Student: A phenylalanine lies exposed on a strand of this Ig-like domain of human neurofascin, within the site facing a 75-residue helical minibinder.

Target: PYWLDEPKNLILAPGEDGRLVCRANGNPKPTVQWMVNGEPLQSAPPNPNREVAGDTIIFRDTQISSRAVYQCNTSNEHGYLLANAFVS

Starting binder: MSERELIERYRRAAREALARDPSEERVFIALKRDFTKEVMALFPDASIAELERIFRGFDRMRLRTEEEHRRAQSH

Backbone model:
């Protein structure tokens, strides 16, 4: 796999919106798996201000700034890519 | 514990884990999980710049260790 869009750090003030994008290409097309603070995103506590839409995480109207490390694994049978994005 | 010491522990852990499981993806996903939790616990007040420096150190060690692992498997 190779990067199309590597995720970038995000600094959000209360009430701001933002997004993280993790997009890669390859043959076969790689799958994307997100982690937050070392935990699979699906296992992380629910956050109503965070919405996951495949390769994108959308942050809306956060009322309290929170510090987190998001991590993206994009993989297929031929290899994998890892990236970090810090949100505060 | 210092950032340098933590990065050195990461490299040691990577070498040991690859000795037990040759799958680079499984090993480094597990290490990223475990060491990310440790970084957040050890450096609760770290700036983004400090976190980037630590994780860049981890990435450098991962790539170096993968190169060593692949060379060892080619003979």
């Amino acid at each position: 796999p190779y990067w199309l869009d590597e995720p970038k750090n995000l600094i959000l003030a209360p009430g701001e919106d933002g997004r993280l994008v993790c997009r890669a290409n390859g043959n076969p097309k790689p799958t994307v798996q997100w982690m937050v603070n070392g935990e699979p995103l699906q296992s992380a506590p629910p956050n109503p201000n965070r919405e996951v839409a495949g390769d994108t995480i959308i942050f809306r109207d956060t009322q309290i700034s929170s510090r987190a490390v998001y991590q993206c694994n994009t993989s297929n049978e031929h290899g994998y890519l890892l990236a970090n994005a810090f949100v505060s | 514990m210092s950032e340098r010491e933590l990065i050195e522990r990461y490299r040691r852990a990577a070498r040991e884990a690859l000795a037990r499981d040759p799958s680079e993806e499984r090993v480094f996903i597990a290490l990223k999980r475990d060491f990310t939790k440790e970084v957040m616990a050890l450096f609760p007040d770290a700036s983004i710049a400090e976190l980037e420096r630590i994780f860049r150190g981890f990435d450098r060690m991962r790539l170096r260790t993968e190169e060593e692992h692949r060379r060892a498997q080619s003979h």

Tutor: All structures and binding outcomes here are computed predictions, not measurements. Each step mutates the binder and is compared with the parent sequence, the best design so far.

Student: In the binder's third helix, Ile48 touches target Ile11, Phe86 and Ser88, and Phe55 covers target Val69, Asn84 and Phe86. What does p.Ile48Met/p.Phe55Lys do?

Tutor: It is predicted to diminish binding, and no reliable pose emerges. A charge may suit that largely nonpolar patch poorly, though either mutation could be responsible.

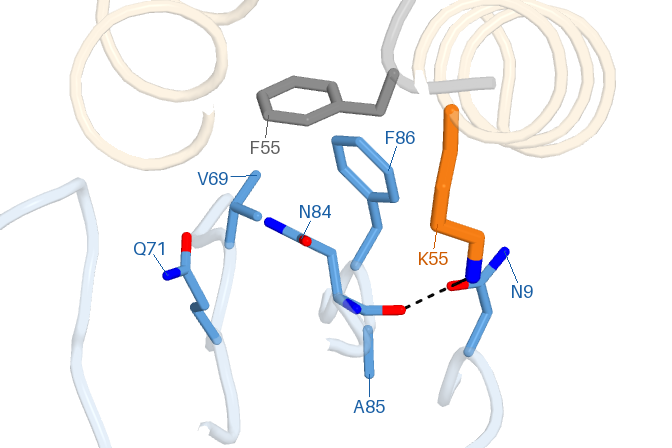
Close-up of p.Phe55Lys near target Val69, Asn84 and Phe86, with the old side chain gray, the new one orange and target residues blue. In every panel, a dashed line is a polar contact in that particular model; the text counts only contacts that most of the models share.

Student: Binder Glu52 hydrogen-bonds to target Asn9 and leans on Phe86. What about p.Glu52Ala/p.Phe55Arg?

Tutor: Predicted binding diminishes sharply, again without a dependable pose. Losing a hydrogen-bonding group and an aromatic ring together probably costs too much.

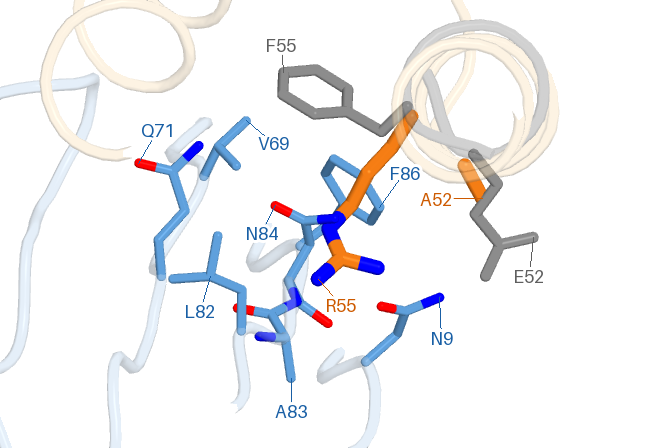
p.Glu52Ala/p.Phe55Arg, overlaid on the parent's pose, near target Asn9, Val69 and Phe86.

Student: In the second helix, Ile29 touches target Asn73 and Leu82. And p.Ile29Asn?

Tutor: Predicted binding holds steady, so the parent stays. The amide hydrogen-bonds to target Asn73, perhaps offsetting lost nonpolar contact.

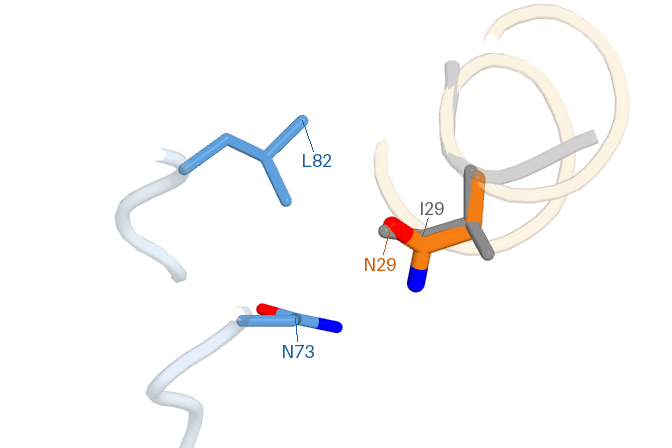
p.Ile29Asn beside target Asn73 and Leu82.

Student: Binder Met40, further along that helix, rests against target Val69. What of p.Met40Arg?

Tutor: It is predicted to leave binding about level and is not kept. Arginine hydrogen-bonds to target Asn37, while binder Phe43 loses its backbone bond to target Arg67, possibly an even trade.

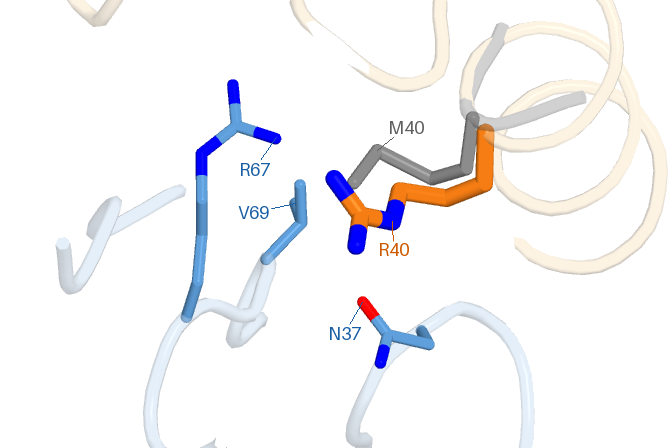
p.Met40Arg near target Asn37, Arg67 and Val69.

Student: Binder Arg33 touches target Gly38. Suppose it changes along with Ile29, in p.Ile29Val/p.Arg33Met?

Tutor: The pair is predicted to boost binding and enters the parent sequence. Valine meets target Met35 and Asn73, and methionine spreads over Met35, Gly38 and Pro40. Nonpolar cover seems to suit this strand and loop, though the credit cannot be divided.

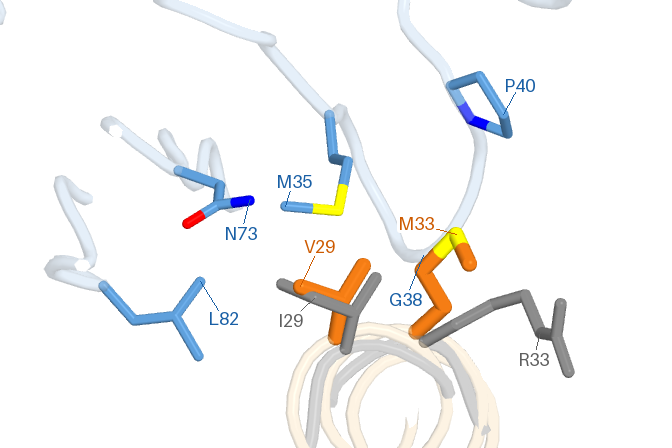
p.Ile29Val/p.Arg33Met against target Met35, Gly38, Pro40 and Asn73.

Student: Binder Phe28 only grazes target Tyr80 and Leu82, and Met40 now just brushes target Asn37 and Val69. How does p.Phe28Met/p.Met40Leu fare?

Tutor: A boost in binding is predicted, and both carry forward. Met28 settles against target Tyr80 and Leu40 against Asn37, while binder Asp59 gains a hydrogen bond to target Asn84. The helices may sit more snugly.

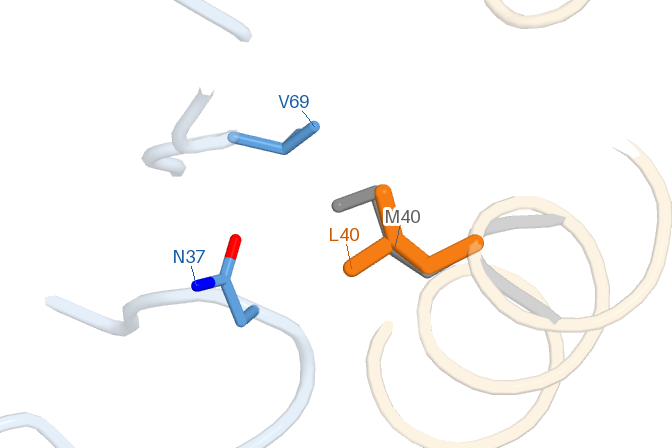
p.Met40Leu beside target Asn37 and Val69.

Student: Binder Met33 now spans target Met35, Gly38, Glu39 and Pro40. What happens with p.Met33Asn?

Tutor: That is predicted to diminish binding. Asparagine reaches only target Gly38, suggesting it is too short and polar to cover this surface.

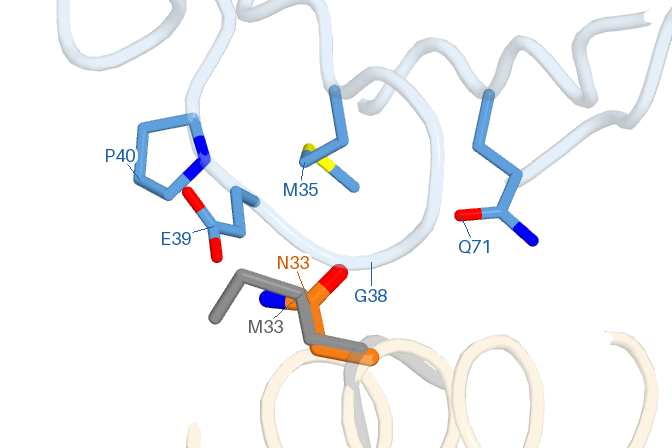
p.Met33Asn near target Met35, Gly38, Glu39 and Pro40.

Student: Binder Thr36 hydrogen-bonds to target Gln71 and touches Asn37, Gly38 and Val69, whereas binder Ser47, in a loop, has no stable contact. And p.Thr36Gln/p.Ser47Trp?

Tutor: Binding is predicted to diminish greatly, with no trustworthy pose. Glutamine may overfill threonine's niche, or tryptophan may disturb the loop.

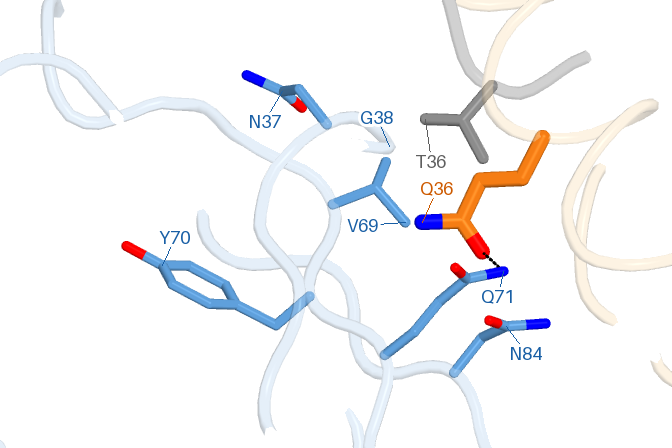
p.Thr36Gln among target Asn37, Gly38, Val69 and Gln71.

Student: His75, the binder's last residue, makes no lasting target contact. What does p.His75Gln do?

Tutor: It is predicted to boost binding and is retained. Glutamine also stays off the target, so the contacts offer no explanation.

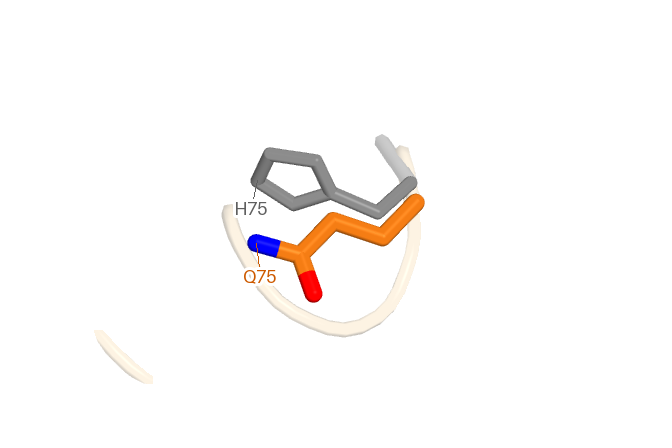
p.His75Gln, with no target residue close enough to draw.

Student: Binder Phe55 still covers target Val69, Asn84 and Phe86, and binder Arg62 lies against target Leu82. What about p.Phe55Leu/p.Arg62Glu?

Tutor: Predicted binding diminishes steeply. Leucine keeps target Val69 and Phe86 but misses Asn84, glutamate makes no stable contact, and binder Lys32 and Glu66 lose their hydrogen bonds to target Asn84 and Tyr80. Both replacements may lack the reach.

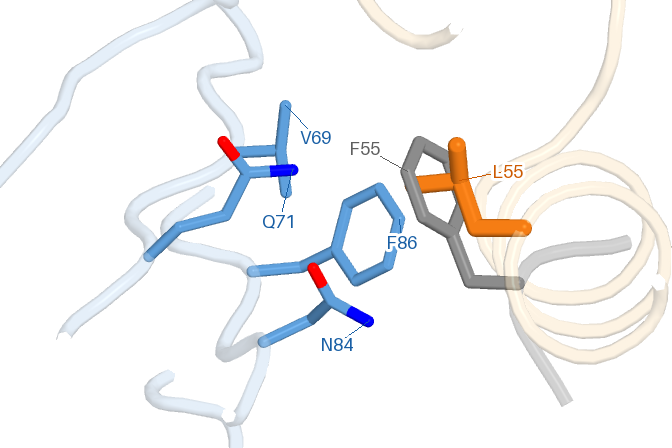
p.Phe55Leu facing target Val69, Asn84 and Phe86.

Student: Binder Leu40 touches target Asn37. How about changing it together with Phe55, in p.Leu40Asp/p.Phe55Gln?

Tutor: This is predicted to diminish binding greatly. Aspartate forms a salt bridge with target Arg67 and touches Phe86, which glutamine merely skims. The binder appears to shift, and the new charge pair evidently fails to compensate.

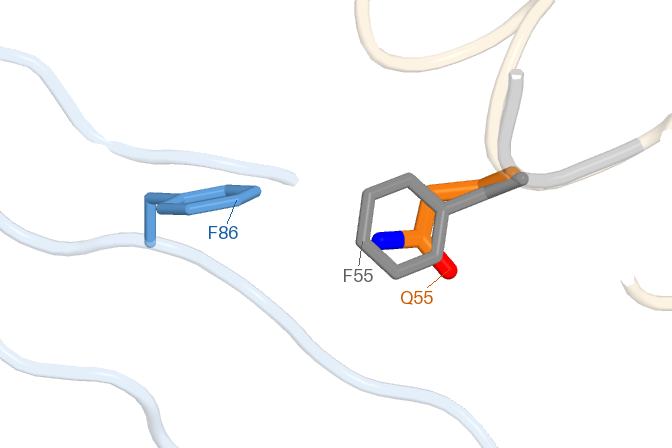
p.Phe55Gln near target Phe86, with the old binder overlaid on the new pose.

Student: Binder Met28 touches target Tyr80, while Lys32 lies along target Gln71 and Leu82 and hydrogen-bonds to Asn84. What of p.Met28Tyr/p.Lys32Phe?

Tutor: The prediction is diminished binding. Tyrosine hardly reaches the target. Phenylalanine touches lysine's partners but cannot hydrogen-bond, and binder Asp59 also loses its bond to target Asn84. That amide probably prefers polar company.

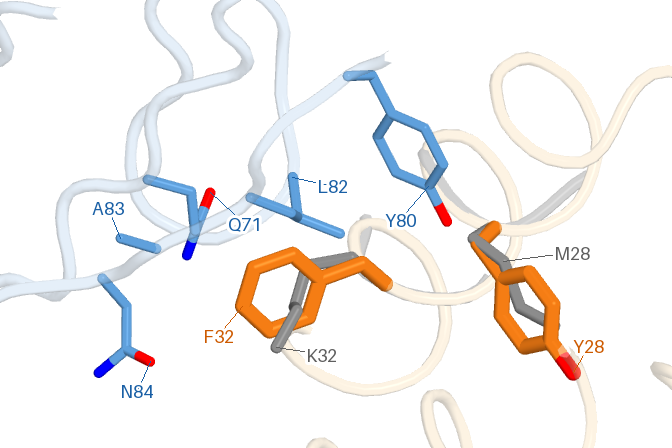
p.Met28Tyr/p.Lys32Phe near target Gln71, Tyr80, Leu82 and Asn84.

Student: Binder Val29 contacts target Met35 and Asn73, and Arg62 contacts target Leu82. And p.Val29Lys/p.Arg62Phe?

Tutor: Little change in binding is predicted, so the parent stands. Lysine keeps target Asn73 and hydrogen-bonds to target Gln33, while phenylalanine only brushes Tyr80. Either both positions are tolerant or the effects cancel.

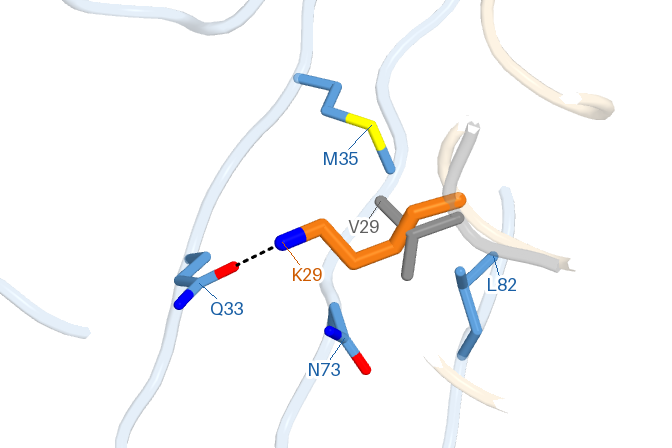
p.Val29Lys near target Gln33, Met35 and Asn73.

Student: What if binder Leu40, against target Asn37, changes alone, in p.Leu40Tyr?

Tutor: Binding is predicted to diminish. Tyrosine reaches target Arg67 and Val69 and hydrogen-bonds to Val69's backbone, but binder Thr36 loses touch with Val69. The rigid ring may crowd a spot that accepts flexible chains.

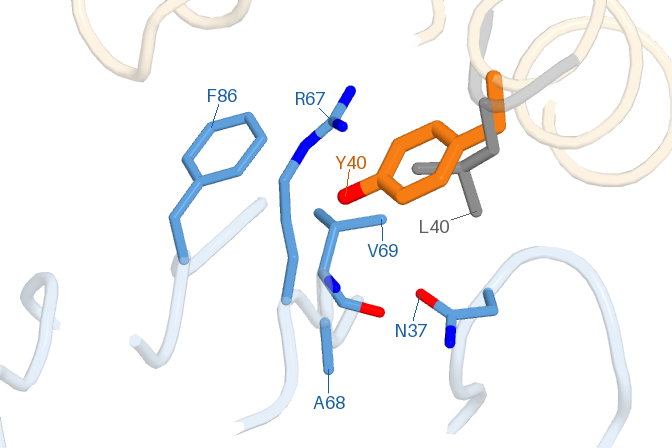
p.Leu40Tyr near target Asn37, Arg67 and Val69.

Student: Binder Lys37 touches target Gly38 and forms a salt bridge with Glu39, and binder Glu66 hydrogen-bonds to target Tyr80. What does p.Lys37Thr/p.Glu66Phe do?

Tutor: It is predicted to diminish binding substantially. Both new side chains only skim the target. The polar links lost at these separate spots are the likely cause, in unknown shares.

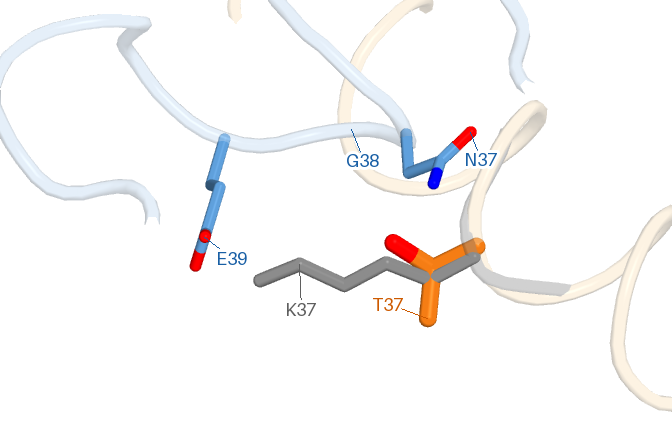
p.Lys37Thr beside target Asn37, Gly38 and Glu39.

Student: Binder Gln73, late in the third helix, has no stable target contact. And p.Gln73Leu?

Tutor: It is predicted to boost binding and joins the parent sequence. Leucine stays clear of the target too. Elsewhere, binder Arg62 gains a hydrogen bond to target Tyr80, Val29 trades target Met35 for Leu82, and Met28 leaves Tyr80. Any effect is presumably indirect.

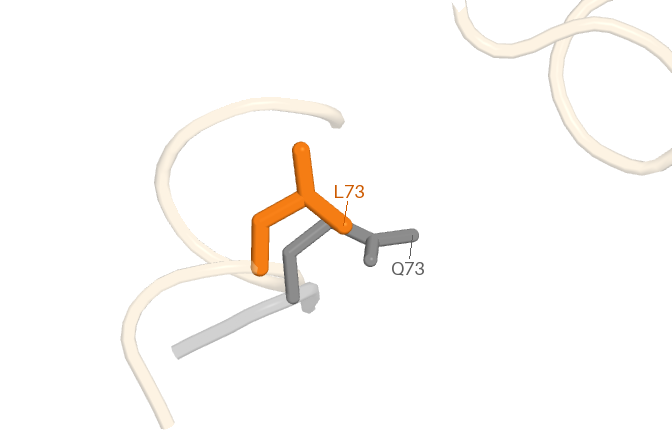
p.Gln73Leu, with no target residue within drawing range.

Student: Binder Glu25 hydrogen-bonds to target Asn73 and Ser75 and, like Glu66, leans on target Tyr80. What about p.Glu25Arg/p.Glu66Tyr?

Tutor: Predicted binding diminishes heavily. Arginine touches target Ser75 and Tyr80 but hydrogen-bonds to Asn76's backbone instead, and the new tyrosine has no lasting contact. Carboxylates seem better matched to the target's amide and hydroxyl donors here.

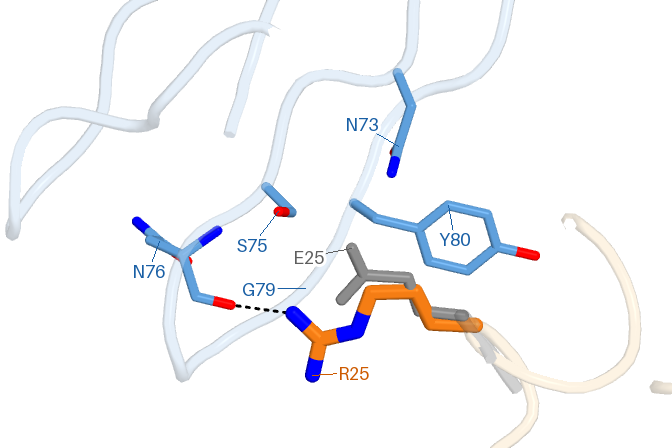
p.Glu25Arg near target Asn73, Ser75, Asn76 and Tyr80.

Student: Binder Glu52 still bonds to target Asn9 and touches Phe86. How does p.Glu52Asp fare?

Tutor: It is predicted to diminish binding. Aspartate keeps target Phe86 but loses Asn9, probably because it is a carbon shorter.

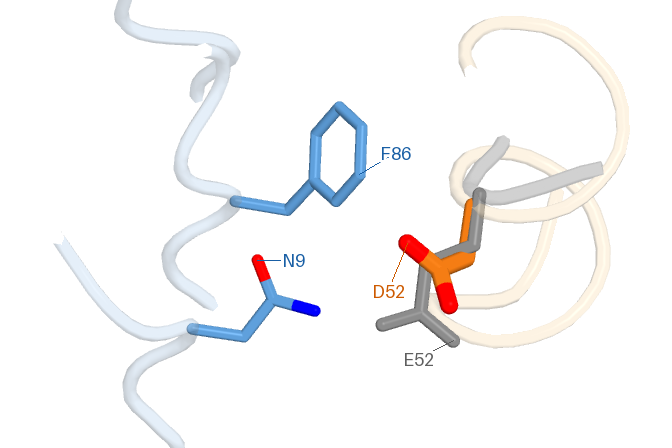
p.Glu52Asp beside target Asn9 and Phe86.

Student: Which design comes out best?

Tutor: The one carrying p.Phe28Met/p.Ile29Val/p.Arg33Met/p.Met40Leu/p.Gln73Leu/p.His75Gln. It has a confidently modelled interface and is predicted to bind far better than the start.

Final binder: MSERELIERYRRAAREALARDPSEERVMVALKMDFTKEVLALFPDASIAELERIFRGFDRMRLRTEEEHRRALSQ

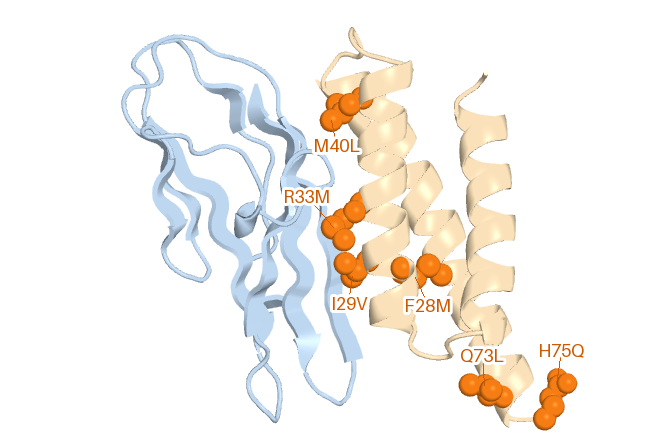
The final complex, with the target pale blue, the binder pale orange and the mutated side chains as orange spheres.

Student: So what does this target want from a binder?

Tutor: The predictions favor nonpolar cover ringed by polar links. Target Phe86 is covered by binder Ile48, Leu51 and Phe55. Every replacement of Phe55 diminishes predicted binding, though always alongside another mutation. Long, nonpolar Met33 suits the target's Met35 and neighboring loop, and leucine suits binder position 40, while position 29 appears tolerant.

The favored polar links, binder to target, are Glu25 to Asn73 and Ser75, Lys32 to Asn84, Thr36 to Gln71, Lys37 to Glu39, Glu52 to Asn9, and Glu66 to Tyr80. Of these, only Glu52 is changed in isolation. The predictions argue against shortening binder residue 33 or 52, putting tyrosine at 40, or trading those polar side chains for aromatic rings.